Shaping a nanobody against a MarR family regulator

The surface this nanobody covers is a patch of short strands and neighbouring loops, where exposed leucine, proline, methionine and tyrosine side chains lie among charged ones. It belongs to a MarR family transcriptional regulator from Methanomicrobiales.

Target sequence: MYDLVSFVGRGGVRRRVIKGLIKPNSPTDLAKQLDIERSTVSRVILELAEKGLVECLTPDSRMGRYYRTTEIGRKVIDVIEGKGE

Starting nanobody sequence: QVQLVESGGGLVQAGGSLRLSCAASGYTSNVAVYGWFRQAPGKEREGVAAMIVENGTELYADSVKGRFTISRDKGKNTVYLQMDSLKPEDTATYYCAARVRLSSGKLEYQWGQGTQVTVSS

Predicted complex (target, then binder):
């Protein structure tokens, strides 16, 4: 848990991406929304997914991939954001 | 567990239409995504359409955009695939699929038995 908070908290892009997936979203749309290169967003999504912080809802590549922040990922966001005051 | 039963497949002329149905039963409240996949002989199974339950987002493979529509009944126990402007290349076994959240938190596929669609010229 603490290692996950540090991992996300040290990266401005990681924080923006994990928050941008609280509701289901695609790498393409998220990249546009954040004004970040799609390839960068895609790499960060894969890093977050490897750590169980986001998950792919639609793993088949023909329909496009949609991701969402997991329950663990939301807890990490809460800790970083000052934990509900 | 979710059980999925497809129906509505058959033989249809090119340019025609079919509507596939997928009756879902069991713990359907745990379904995150409903989808339709297809597999032609000698080919890999491929995703055709999906619906994200949380927000109703519809996804389509490029090969079927504008021709196929995924929808879901008001009661949320039946998922449909309306297939219009059918082509011989749409010939395949069509599978209903659900991505179900397990008690562990992991997403797992549940599959129907499949229904055959054959499009003749």
């Amino acid at each position: 848990m603490y290692d996950l908070v540090s991992f996300v908290g040290r990266g401005g892009v990681r924080r923006r991406v994990i928050k941008g997936l609280i509701k289901p979203n695609s790498p393409t749309d998220l990249a546009k929304q954040l004004d970040i290169e799609r390839s960068t967003v895609s790499r960060v999504i894969l890093e977050l997914a490897e750590k169980g912080l986001v998950e792919c809802l639609t793993p088949d590549s023909r329909m496009g991939r949609y991701y969402r922040t997991t329950e663990i990922g939301r807890k990490v966001i809460d800790v970083i954001e000052g934990k509900g005051e | 567990q979710v059980q999925l039963v497809e129906s509505g497949g058959g033989l249809v002329q090119a340019g025609g239409s079919l509507r596939l149905s997928c009756a879902a039963s069991g713990y359907t409240s745990n379904v995150a995504v409903y989808g339709w996949f297809r597999q032609a002989p000698g080919k890999e199974r491929e995703g055709v359409a999906a619906m994200i339950v949380e927000n109703g987002t519809e996804l389509y493979a490029d090969s079927v955009k504008g021709r196929f529509t995924i929808s879901r009944d008001k009661g949320k126990n039946t998922v449909y695939l309306q297939m219009d402007s059918l082509k011989p290349e749409d010939t395949a076994t069509y599978y209903c699929a659900a991505r179900v959240r397990l008690s562990s938190g992991k997403l797992e596929y549940q599959w129907g038995q499949g229904t055959q669609v054959t499009v003749s010229s």

All structures here are predicted, and each mutation's effect is inferred from how a model scores the interface, with nothing measured. Numbering runs sequentially along each chain and follows no antibody scheme. Each candidate is made from, and compared with, the best design so far, called the parent.

What does Val33→Leu/Arg101→Ile/Leu107→Val do to the starting design? Predicted affinity decreases sharply. In the parent, Val33 in CDR1 rests on target Leu57, while in CDR3 Arg101 forms a salt bridge with target Glu55 and Leu107 lies against that same glutamate. The candidate cannot be placed reliably. Losing the charge pair may contribute, but the three effects cannot be separated.

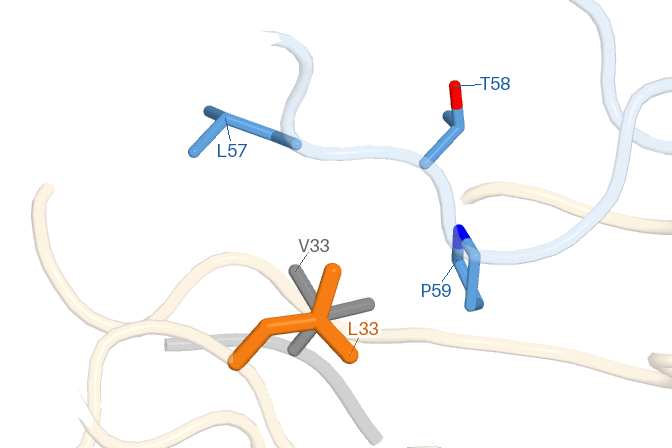
Val33→Leu near target Leu57, Thr58 and Pro59, with the old side chain gray, the new one orange and target residues blue. Each close-up shows one of several predicted models, with close polar atoms joined by dashes; some don't hold up in repeat predictions, and the text doesn't count them.

How does Val33→Gln/Arg99→Val fare? It is far less likely to bind, by the model, and its position is uncertain. Glutamine puts a polar group where valine meets target Leu57. Valine at CDR3 position 99 lacks the reach and donor groups of arginine, which hydrogen-bonds to the backbone of target Cys56 and touches target Pro59. Either change could be costly.

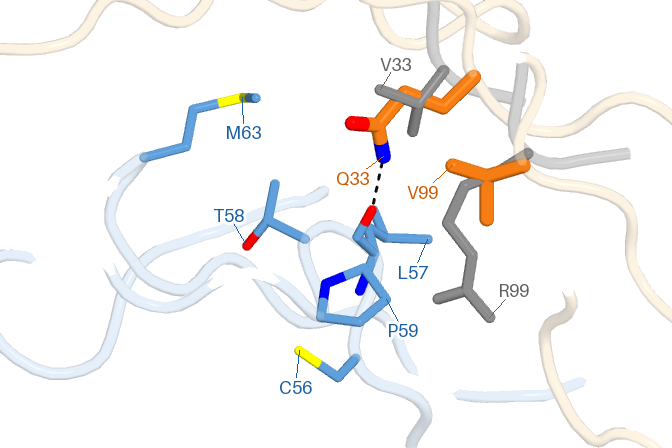
Val33→Gln/Arg99→Val with target Cys56, Leu57 and Pro59.

What comes of Arg101→Phe/Tyr109→Trp? The candidate underperforms badly in silico. Phenylalanine cannot keep the salt bridge to target Glu55, and tryptophan enlarges the CDR3 ring that sits on target Pro59. With no dependable model of this complex, lost charge pairing and crowding remain conjectures.

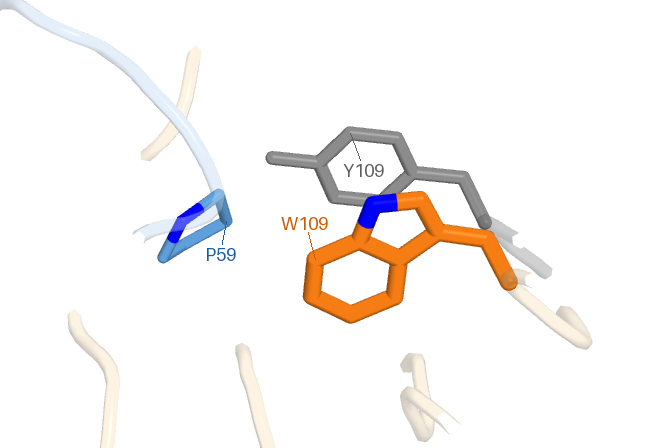
Tyr109→Trp beside target Pro59.

How does Ala50→Met/Tyr109→Ser compare? It is inferior by the score. In CDR2, Ala50 touches only target Met63, whereas methionine also reaches target Thr58 and Pro59. Serine, however, gives up tyrosine's contact with that proline, and framework Glu46 stops packing against target Arg62. These losses may outweigh the added packing.

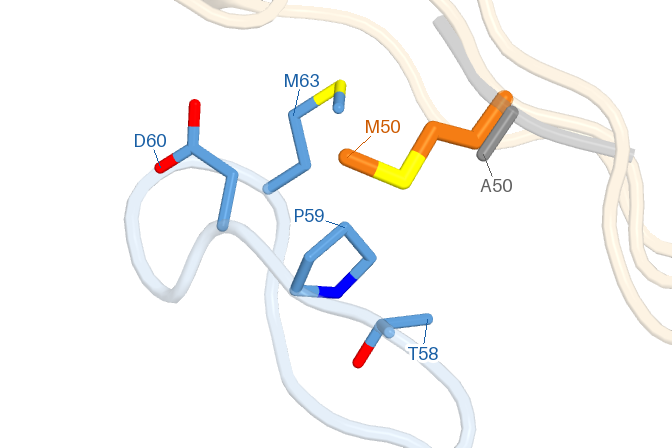
Ala50→Met among target Thr58, Pro59, Asp60 and Met63.

What happens with Ala50→Val/Arg101→Glu/Tyr109→Lys? Predicted affinity decreases. Val50 stays on target Met63, Glu101 pairs with target Arg68 and Arg74 instead of Glu55, and Lys109 trades target Pro59 for a salt bridge to target Asp60. Binder Glu46 meanwhile loses its bridge to target Arg62. New charge pairs evidently do not guarantee a gain, perhaps because water already solvates exposed charges well.

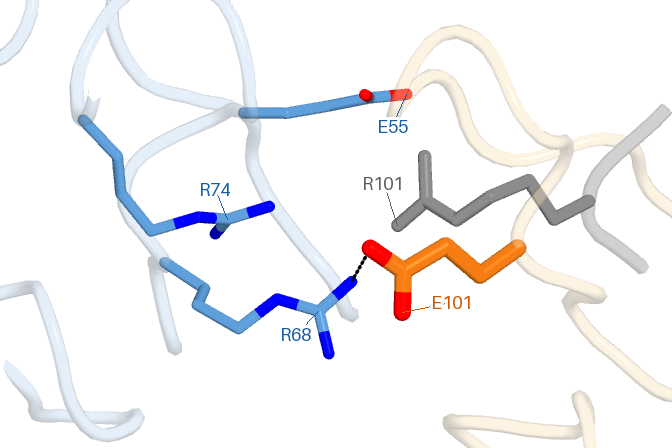
Arg101→Glu with target Glu55, Arg68 and Arg74.

What is the effect of Ile52→Met/Leu59→Val/Arg99→Trp? By the model, binding becomes much less likely, and no trustworthy arrangement emerges. The parent's Ile52 nestles against target Pro24, Leu57 and Tyr66, and its Leu59 against target Thr58, Met63 and Tyr66. Reshaping both CDR2 residues while removing Arg99's hydrogen bond plausibly disturbs much of the interface at once.

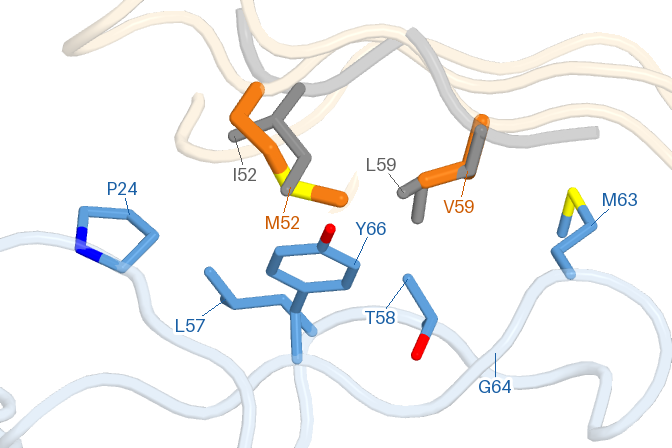
Ile52→Met/Leu59→Val near target Pro24, Leu57, Met63 and Tyr66.

Where does Arg101→Trp/Leu107→His/Tyr109→Ile land? It is far inferior by the score. The mutations replace both side chains that meet target Glu55, along with the tyrosine on target Pro59. The new contacts are too uncertain to read, though the salt bridge from position 101 is again impossible.

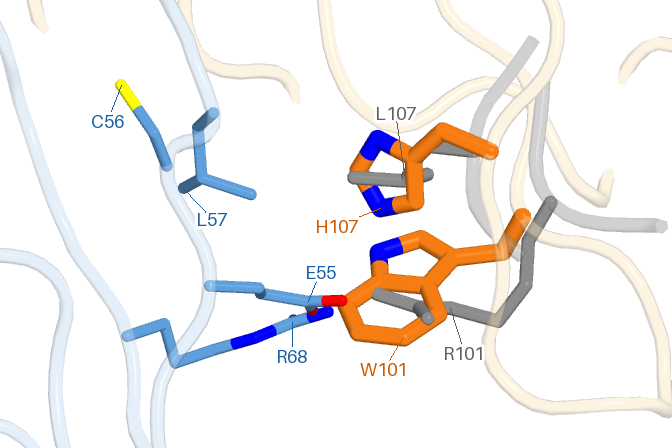
Arg101→Trp/Leu107→His laid onto the parent's pose, with target Glu55, Cys56, Leu57 and Arg68.

What does Ala50→Leu do alone? Predicted affinity increases, and this candidate becomes the parent. Leucine keeps the contact with target Met63 and extends to target Thr58, probably filling space that alanine leaves empty. Elsewhere, binder Asn55 gains contact with target Pro24, and binder Ala61 with target Met63. The improvement comes even though binder Glu46 lets go of target Arg62 and binder Tyr109 loosens from target Pro59.

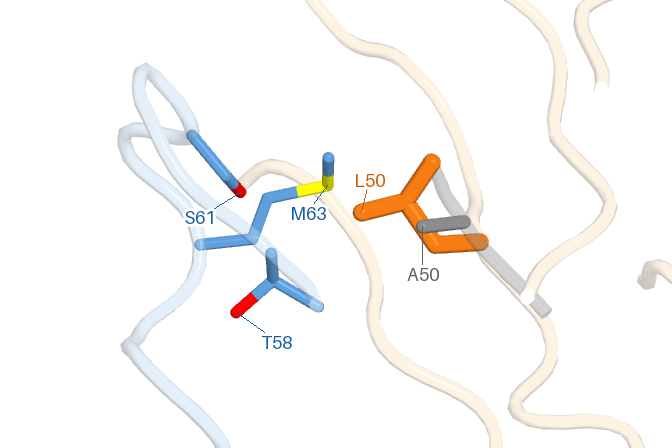
Ala50→Leu beside target Thr58, Ser61 and Met63.

How does Val33→Asn/Leu59→Thr/Tyr109→Leu perform? It underperforms its parent in silico. Asn33 swaps nonpolar packing on target Leu57 for a hydrogen bond to its backbone. Position 59 moves from target Tyr66 to Met63, and Leu109 finds no lasting partner where tyrosine grazes target Pro59. One hydrogen bond may not repay the nonpolar surface given up.

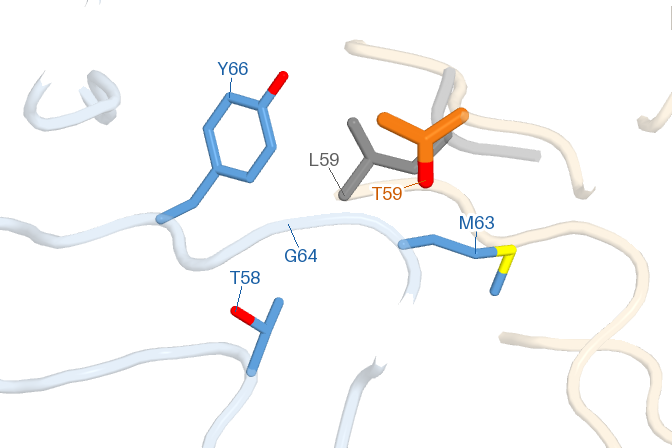
Leu59→Thr with target Thr58, Met63, Gly64 and Tyr66.

And Asn55→Phe, in CDR2? This candidate is less likely to bind, by the model. The ring keeps asparagine's contact with target Pro24 and adds target Lys23, but binder Glu54 comes off that proline and binder Ala61 off target Met63. The extra bulk seems to unsettle other contacts.

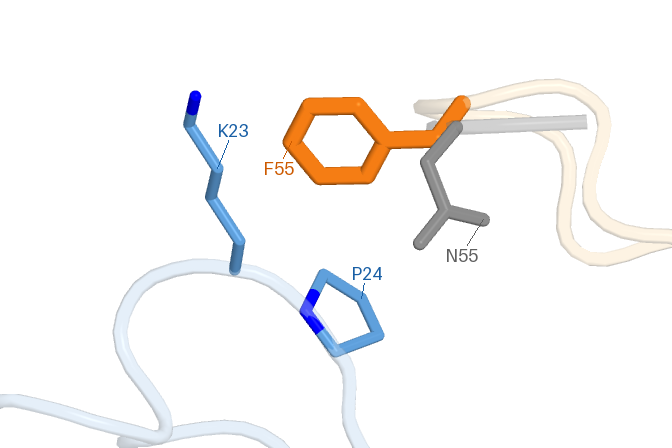
Asn55→Phe next to target Lys23 and Pro24.

What follows from Asn30→Ser/Thr57→Ile/Arg99→Phe? The result is superior by the score, and all three mutations are carried forward. Phe99 gives up arginine's hydrogen bond to the target backbone, at Leu57 in this parent, and lies against target Leu57 and Pro59. Ile57 meets target Tyr66 as threonine does, but without a hydroxyl. Neither residue at position 30 steadily touches the target, so added hydrophobic burial is the likeliest explanation, although no mutation is isolated.

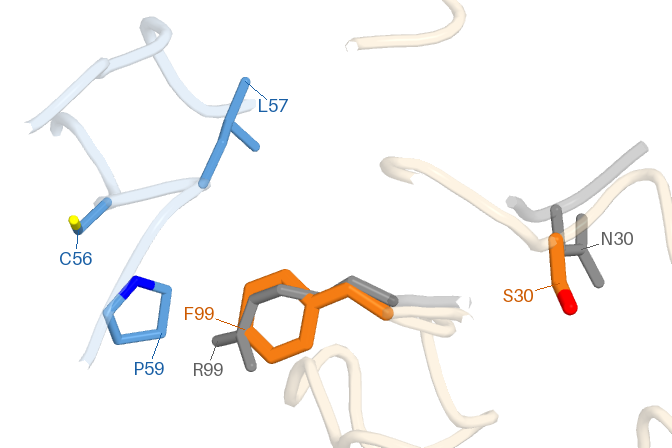
Arg99→Phe and Asn30→Ser, with target Cys56, Leu57 and Pro59.

What about Ile57→Arg? Predicted affinity falls. Arginine still lies against target Tyr66, adds a hydrogen bond to it and forms a salt bridge with target Asp29. Yet binder Asn55 loses both its packing on target Pro24 and its hydrogen bond to that residue's backbone, which may be worth more than the new polar contacts.

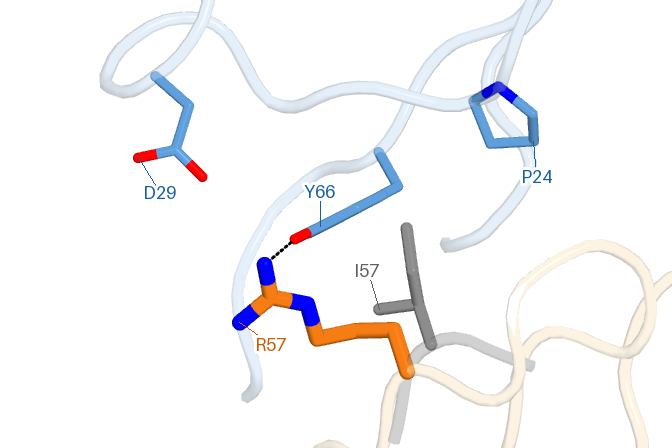
Ile57→Arg among target Pro24, Asp29 and Tyr66.

How does Leu50→Ile/Asn55→Tyr/Tyr109→Lys turn out? It underperforms in silico, and the nanobody shifts on the target. Ile50 adds target Pro59, Tyr55 exchanges the hydrogen bond to target Pro24 for one to target Arg68, and Lys109 holds nothing steadily. Binder Val33 leaves target Leu57, while binder Ile52 and Glu54 leave target Pro24. As with phenylalanine, a ring at position 55 may displace its neighbours.

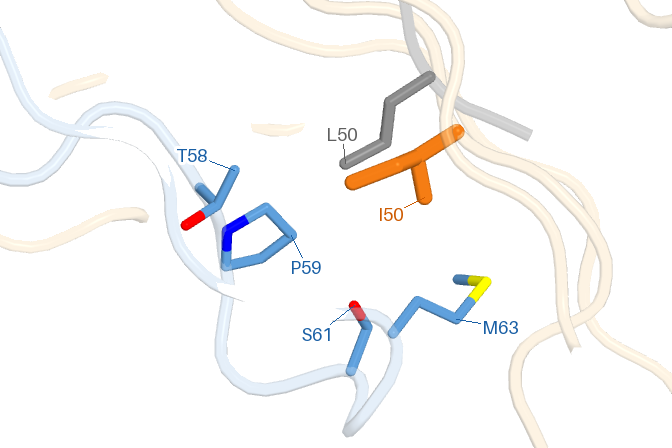
Leu50→Ile with target Thr58, Pro59, Ser61 and Met63.

What does Leu50→Ala/Leu107→Gly bring? Predicted affinity drops steeply, and the model finds no convincing placement. Alanine undoes the earlier extension to target Thr58, and glycine removes the side chain lying against target Glu55. Glycine may also make CDR3 more flexible.

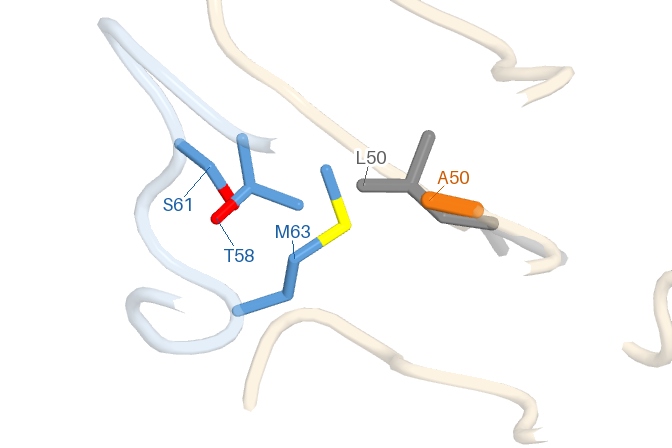
Leu50→Ala near target Thr58, Ser61 and Met63.

How does the isomer swap Leu107→Ile compare? By the score, it is inferior. Isoleucine settles on target Pro59 instead of Glu55, binder Phe99 slides from target Leu57 to Thr58, and binder Leu50 loses that threonine. Binder Tyr109 gains a hydrogen bond to the backbone of target Pro59, apparently too little compensation. Side-chain shape seems to matter here even at equal size.

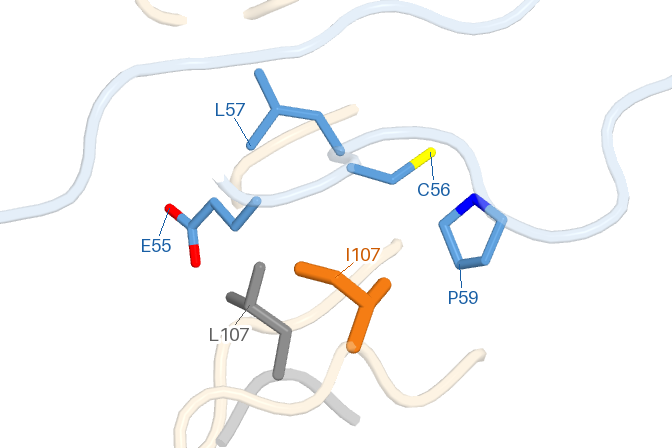
Leu107→Ile with target Glu55, Cys56, Leu57 and Pro59.

What results from Ala32→Gln/Leu50→Lys? It outperforms the parent in silico, and both mutations are kept. In CDR1, Ala32 only brushes target Leu57 and Arg68, whereas glutamine hydrogen-bonds to the arginine. Lys50 loses target Thr58 but stays against target Met63 and forms a salt bridge with target Asp60, to which binder Tyr109 now hydrogen-bonds. Lysine's nonpolar stem and charged tip plausibly suit this mixed site, though the credit belongs to the pair.

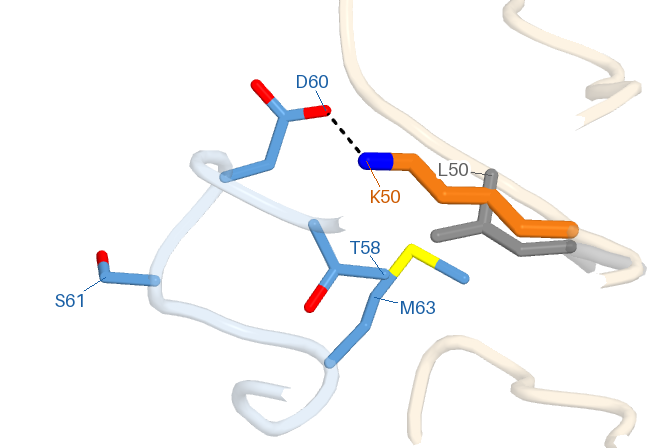
Leu50→Lys among target Thr58, Asp60, Ser61 and Met63.

That candidate is the best overall and is far more likely to bind than the starting design, by the model. It carries Asn30→Ser/Ala32→Gln/Ala50→Lys/Thr57→Ile/Arg99→Phe, and its interface is predicted with confidence.

Final nanobody sequence: QVQLVESGGGLVQAGGSLRLSCAASGYTSSVQVYGWFRQAPGKEREGVAKMIVENGIELYADSVKGRFTISRDKGKNTVYLQMDSLKPEDTATYYCAAFVRLSSGKLEYQWGQGTQVTVSS

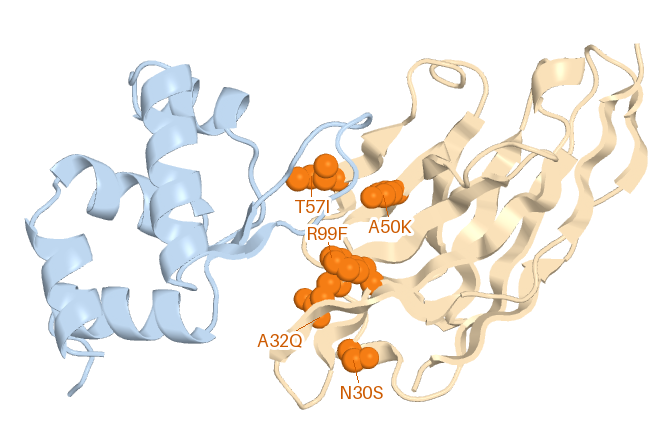
The whole final complex, with the target pale blue, the binder pale orange and side chains that differ from the start as orange spheres.

The predictions favor a binder that covers target Pro24, Leu57, Pro59, Met63 and Tyr66 with nonpolar side chains, here the binder's Val33, Ile52, Ile57, Leu59 and Phe99. At binder position 50, leucine improves on alanine, and lysine reaching target Asp60 does better still when accompanied by Gln32. Around this core they favor matched polar partners: binder Gln32 and Glu54 for target Arg68, binder Asn55 for the backbone of target Pro24, binder Tyr109 for target Asp60, and binder Arg101, with Leu107 alongside, for target Glu55.

Single mutations argue against phenylalanine at binder position 55, arginine at 57 and isoleucine at 107. Every candidate that replaces binder Val33, Ile52, Leu59, Arg101 or Tyr109 also does worse, though always with other mutations present. More generally, the predictions tend to disfavor new contacts that pull neighbouring side chains off target Pro24 or Leu57.